# Editing a nanobody against a RelE/ParE family toxin

The target is a bacterial toxin of the RelE/ParE family, part of a type II toxin-antitoxin system in Pseudomonadota. The site spans its N-terminal strand, the adjoining loops and neighboring helical surfaces.

Target sequence: MRRLVIEPPARADIKAIRAYSRRAFGSGAQQKYGALMRRAFVLLCADPERAGAQRREDLPRAPYVFHLRHARTRGAAPKTARHFIIFTFDEAALTVLRVLHDSMDVPQRLGDD

Starting nanobody: QVQLQESGGGLVQAGGSLRLSCAASGRGADPNSYAWFRQTPGKEREFVAAIYLDLDLTLYADSVKGRLTISRGNAKNTVSLQMNVLKPDDTAVYYCAADRPGSSSKYAYWGQGTQVTVSS

Residues are numbered sequentially along each chain, not by an antibody scheme. All structures, and every gain, loss or neutral effect described here, come from computation rather than measurement.

At the start, the binder's framework residues F37 and F47 rest against target R3, while CDR2 reaches from the strand to the helices and CDR3 lies beside target I6 and E7. Each mutant is made from, and compared with, the best design so far, called the parent sequence. Edits always refer to the binder.

## Mutant 1

L55→Y + L57→P + D99→G + S105→M is predicted to diminish binding greatly. In the parent sequence, L55 contacts target I14 and L57 contacts target R38 and F41. In CDR3, D99 forms a salt bridge with target R11, and S105 hydrogen-bonds to the backbone of target I6. The mutant has no reliable placement, so the loss cannot be traced to one edit.

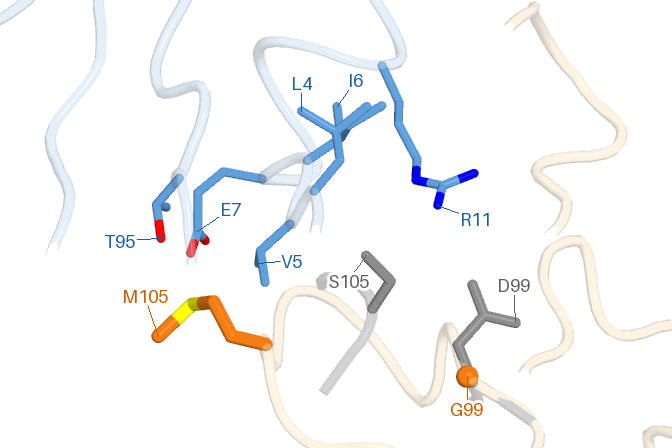
S105→M and D99→G, overlaid on the parent's pose near target I6, E7 and R11, with old side chains gray, new ones orange and target residues blue. These views use one predicted model apiece and draw its polar contacts as dashes; the text counts only contacts that most of the models share.

## Mutant 2

With L57→T + S104→V, computed binding goes down sharply. L57 lies against target R38 and F41, and S104 against target E7. Threonine offers less nonpolar surface than leucine, and valine lacks serine's hydroxyl, but the model finds no dependable pose in which to judge either.

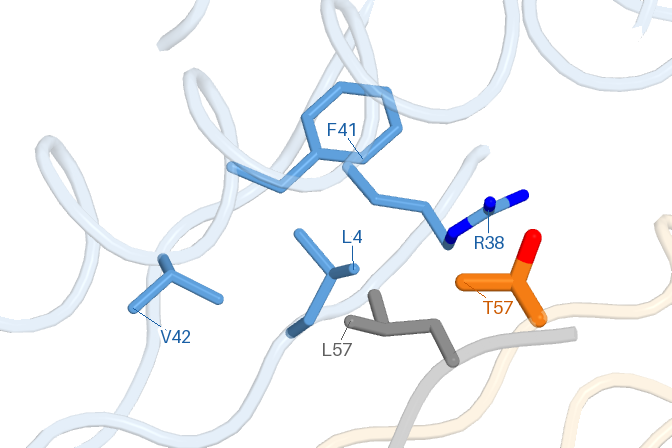
L57→T beside target L4, R38, F41 and V42.

## Mutant 3

L57→I alone leaves the nanobody far less likely to bind, by the model. No credible complex emerges, although the side chain facing target R38 and F41 stays hydrophobic. Isoleucine branches closer to the backbone, which may fit poorly in this particular parent sequence.

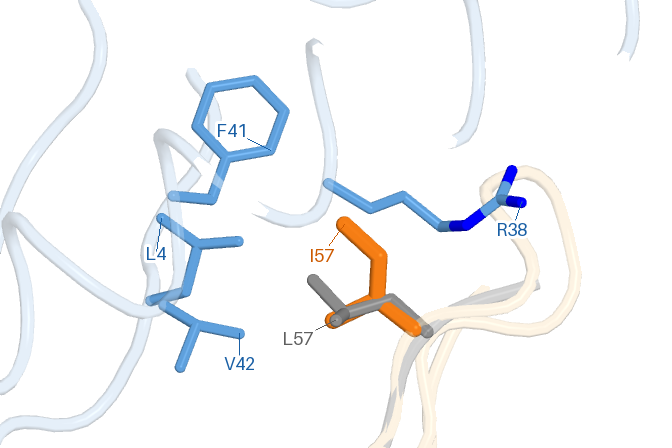
L57→I, overlaid on the parent's pose near target L4, R38 and F41.

## Mutant 4

Y52→P is predicted to be very harmful. Y52, in CDR2, packs against target L4 and hydrogen-bonds to its backbone. Proline has neither the aromatic ring nor a hydrogen-bond donor, which plausibly explains why the mutant cannot be placed with confidence.

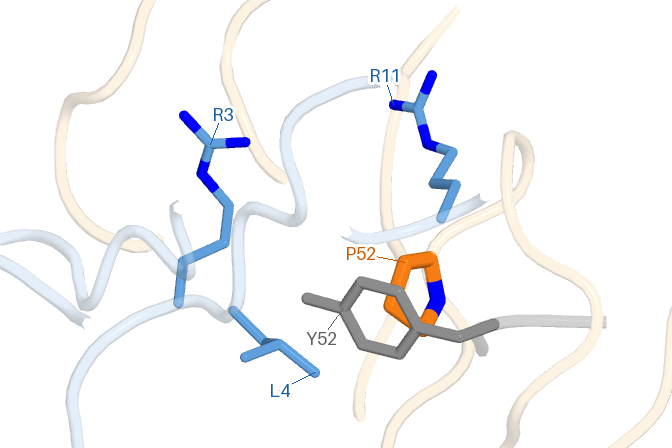
Y52→P with target R3, L4 and R11.

## Mutant 5

Under D56→E + D99→T + G102→A + S104→Y, the modelled interface deteriorates. Y104 trades serine's contact with target E7 for packing on target I6 and R11, but T99 loses the salt bridge to R11. E56 and A102 only graze the target, like their predecessors. The lost charge pair may outweigh the new packing, though no edit is isolated.

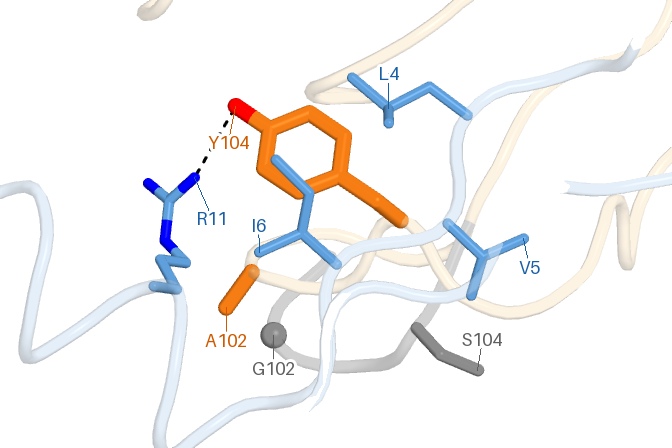
S104→Y and G102→A near target I6 and R11, with the old binder overlaid on the new pose.

## Mutant 6

D54→Y + L57→Y sends computed binding steeply down. The edits remove the salt bridge between D54 and target R11 and replace the leucine against target R38 and F41. Two large rings may crowd CDR2, but the pose is too uncertain to show this.

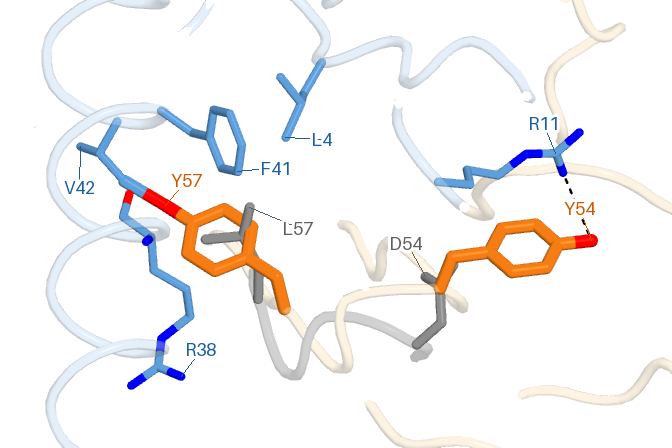
L57→Y and D54→Y with target R11, R38 and F41.

## Mutant 7

D54→L is predicted to boost binding, and this mutant becomes the parent sequence. The salt bridge to target R11 gives way to packing against target R11, I14 and K15. Binder L55 also takes over the contact with target F41 from L57. Arginine and lysine have long hydrocarbon stems, so together with I14 they probably offer leucine a nonpolar patch despite their charged tips.

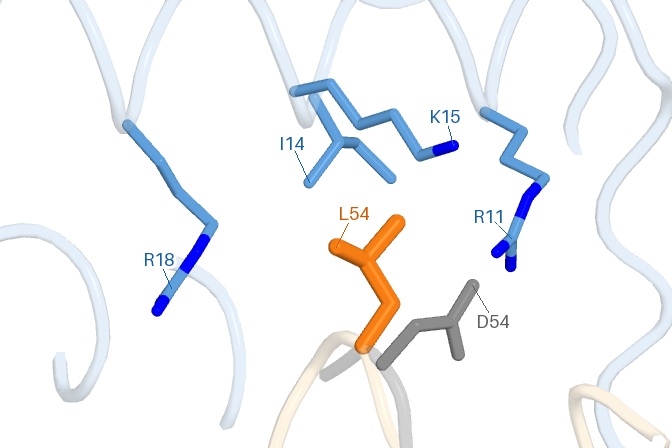
D54→L among target R11, I14, K15 and R18.

## Mutant 8

The modelled interface deteriorates severely with N32→Q + L54→Q + L55→N + D56→Q, leaving no trustworthy pose. In the parent sequence, CDR1 residue N32 hydrogen-bonds to target R11, and D56 brushes target R38. L54 and L55 together cover target I6, I14 and F41. Polar amides would suit that surface poorly, a likely contributor to the loss.

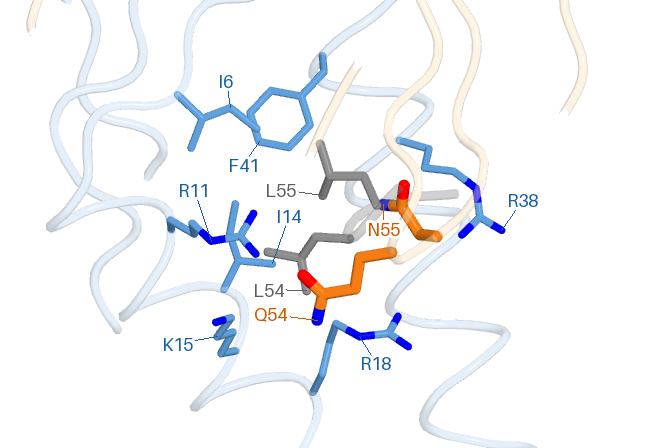
L55→N and L54→Q, overlaid on the parent's pose near target I6, R11, I14 and F41.

## Mutant 9

L54→R + L55→F + L59→F + S103→T is much less likely to bind, by the model. R54 would bring positive charge near target R11 and K15, while the phenylalanines add bulk where L55 meets target I14 and L59 meets target R3 and V42. S103 has little contact to lose. Repulsion or crowding could be responsible, but no firm pose distinguishes them.

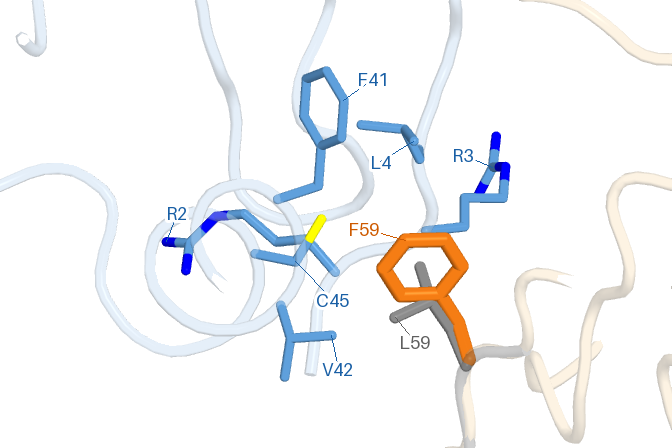
L59→F, overlaid on the parent's pose near target R3, V42 and C45.

## Mutant 10

L55→F by itself is predicted to be harmless but no advance, so the parent sequence stays. The ring keeps leucine's contacts with target I6, I14 and F41 and adds packing on target R18 and R38, while the backbone hydrogen bond to R38 persists. These and other added CDR2 contacts bring no evident benefit. The position apparently has room for a ring, so F55 alone does not explain mutant 9.

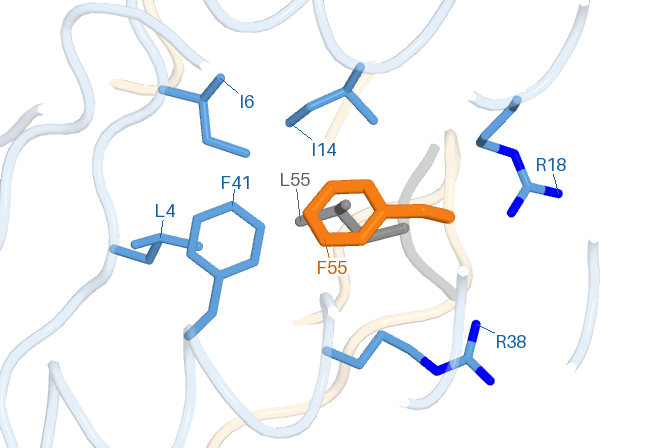
L55→F among target I6, I14, R18, R38 and F41.

## Mutant 11

Computed binding drops heavily with Y52→K. As with proline, removing the tyrosine that grips target L4 leaves no convincing complex. Lysine can donate hydrogen bonds, so the ring's shape and the placement of its hydroxyl probably both matter.

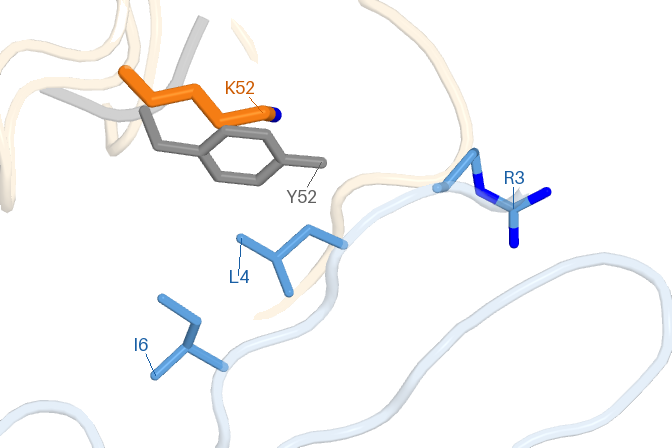
Y52→K beside target R3, L4 and I6.

## Mutant 12

With L53→W + L57→I + S103→L + S105→G, the modelled interface improves, and the whole set is carried forward. Where L57 contacts only target R38, I57 reaches target L4, R38 and F41. Binder L55 leaves target I6 and gains target R18, G34 and M37. W53 and L103 make no lasting contact, and G105 just skims the target strand.

Broader CDR2 packing may explain the gain, but no single edit can be credited. The contrast with mutant 3 suggests that I57 depends on its surroundings, which now include L54.

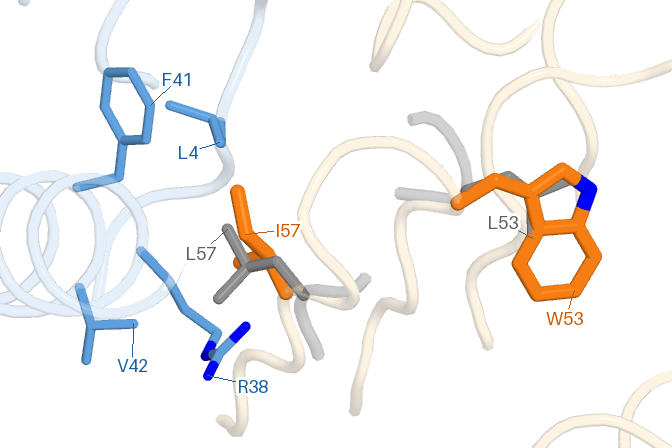
L57→I and L53→W with target L4, R38, F41 and V42.

## Mutant 13

Y52→S + I57→W + G102→L + S104→Y is predicted to diminish binding drastically, and no clear pose survives. It removes the tyrosine on target L4 and enlarges the side chain against target F41. It also adds bulk near target P8 and at S104, which now shares a backbone hydrogen bond with target I6. Given mutants 4 and 11, losing Y52 may be enough.

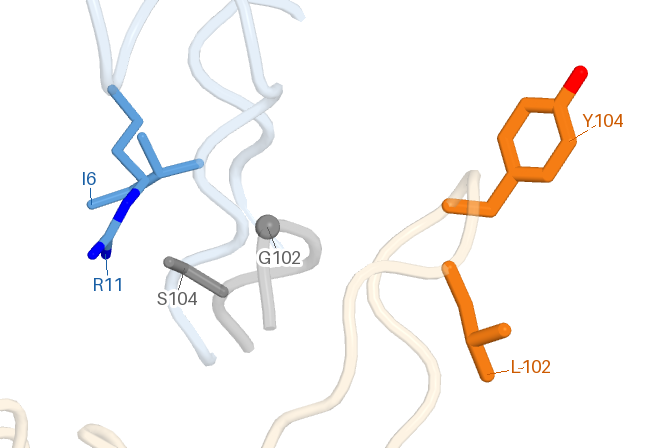
S104→Y and G102→L, overlaid on the parent's pose near target I6 and R11.

## Mutant 14

L59→R makes binding far less likely, by the model. Leucine contacts target M1, R3, L4, V42 and C45, whereas arginine retains only M1 and R3. Binder F37 and F47 lose target R3, and S104 loses its backbone bond to target I6. A new salt bridge from binder D30 to target R11 does not compensate. A charge in this largely nonpolar patch seems to unsettle the wider interface.

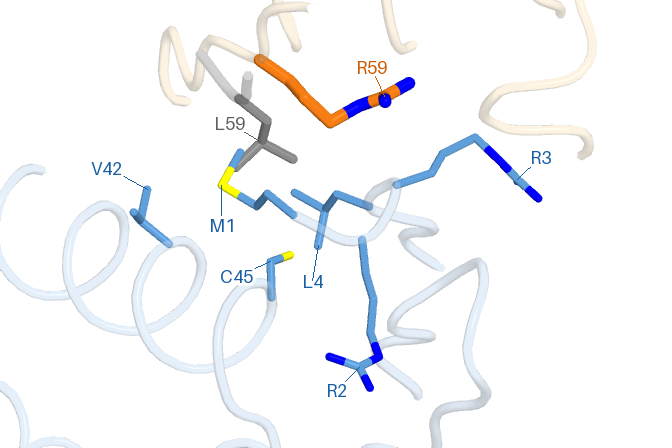
L59→R with target M1, R3, L4, V42 and C45.

## Mutant 15

L54→E is predicted to be harmful. Glutamate forms salt bridges with target R11 and K15 and a backbone hydrogen bond to target R18, but gives up leucine's packing on R11 and I14. Binder L55 shifts back toward target I6, away from R18, G34 and M37. As in mutant 7, nonpolar packing here appears more valuable than charge pairing.

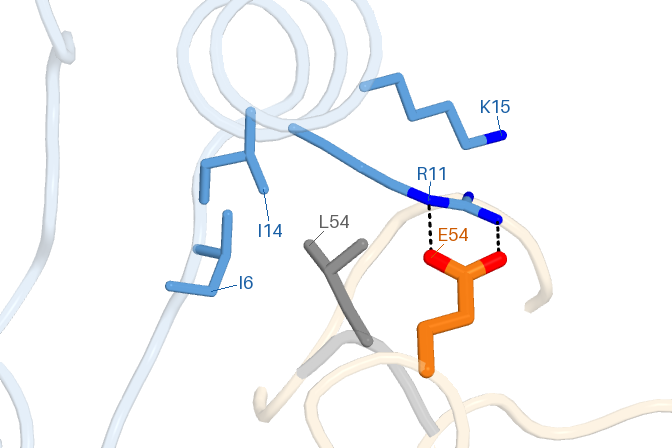
L54→E near target R11, I14 and K15.

## Mutant 16

For T58→P + Y107→H, computed binding falls a long way. Only faint contacts disappear, those of T58 with target V42 and Y107 with target R3, and these do not explain the loss. Proline might distort the backbone between binder I57 and L59.

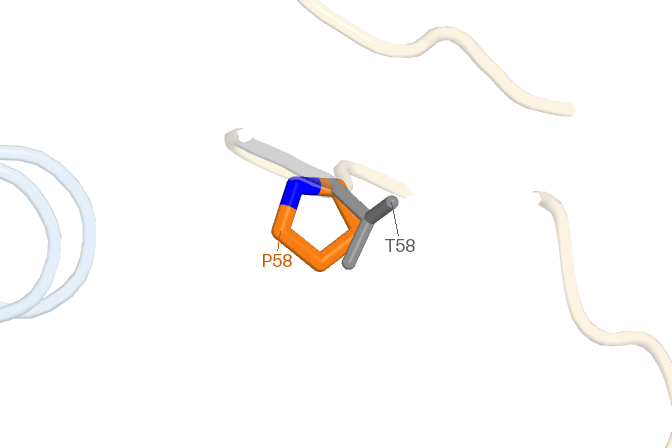
T58→P, with no target residue close enough to be drawn.

## Mutant 17

N32→Q + L59→M is predicted to diminish binding. Q32 touches target R11 but lacks asparagine's hydrogen bond. M59 keeps target L4, V42 and C45 and adds F41, while losing M1 and R3. Both edits are chemically mild, and either could be responsible.

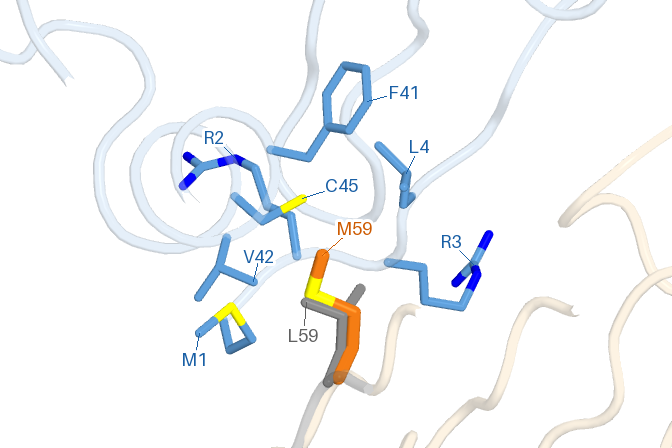
L59→M with target M1, R3, L4, F41, V42 and C45.

## Mutant 18

G102→P + S104→L is predicted to be helpful, and both edits are kept. P102 settles against target P8, which glycine only grazes. L104 preserves the backbone hydrogen bond and packing with target I6 and extends to target R11. Binder L103 gains target E7, while N32 loses its bond to target R11 and K106 leaves target V5. Added nonpolar contact and a stiffer CDR3 may both contribute.

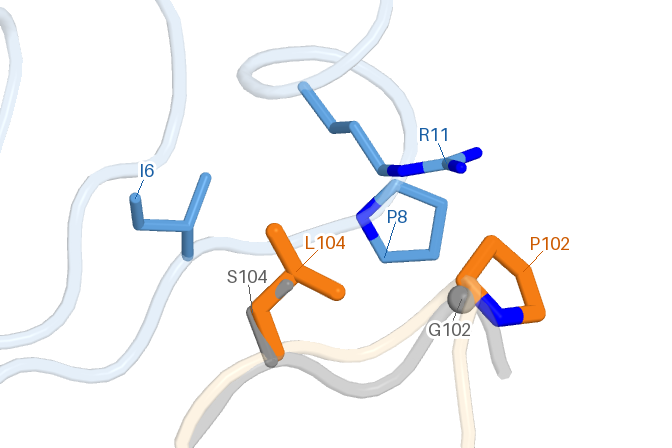
S104→L and G102→P beside target I6, P8 and R11.

## The resulting design

Mutant 18 is the best design overall, with a confidently modelled interface and much better predicted binding than the start. It carries L53→W + D54→L + L57→I + G102→P + S103→L + S104→L + S105→G.

Final nanobody: QVQLQESGGGLVQAGGSLRLSCAASGRGADPNSYAWFRQTPGKEREFVAAIYWLLDITLYADSVKGRLTISRGNAKNTVSLQMNVLKPDDTAVYYCAADRPPLLGKYAYWGQGTQVTVSS

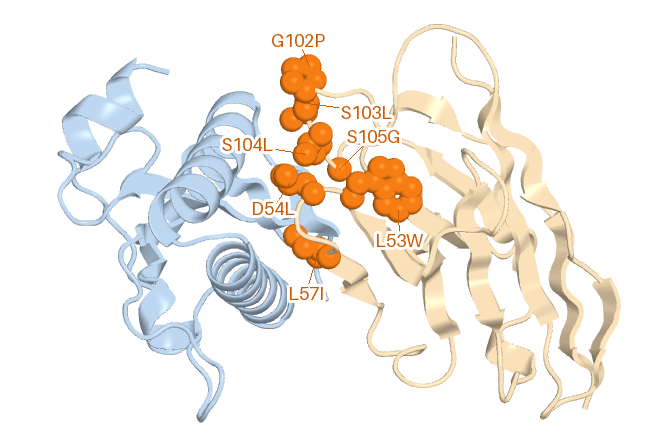
The final complex, with the target pale blue, the binder pale orange and side chains that differ from the start as orange spheres.

## What the predictions favor

The predictions favor a largely hydrophobic CDR2 spanning the target's strand and helices. Binder position 52 prefers tyrosine, which packs on target L4 and bonds to its backbone. Position 54 does better with leucine against target I14 than with an acid, and position 55 accepts leucine or phenylalanine near target I14 and F41. Position 57 suits leucine or isoleucine against target R38 and F41, depending on the surrounding sequence. Position 59 prefers leucine against target L4, V42 and C45.

On either side, binder F37 and F47 cover target R3, and CDR3 follows target I6 to P8. There the model favors P102 and L104 together, with the backbone hydrogen bond to I6 intact.

The computed results argue against replacing Y52, putting arginine at 59, making 54 and 55 polar together, or combining P58 with H107. Although the site is rich in arginine, the predictions reward close nonpolar packing over added salt bridges.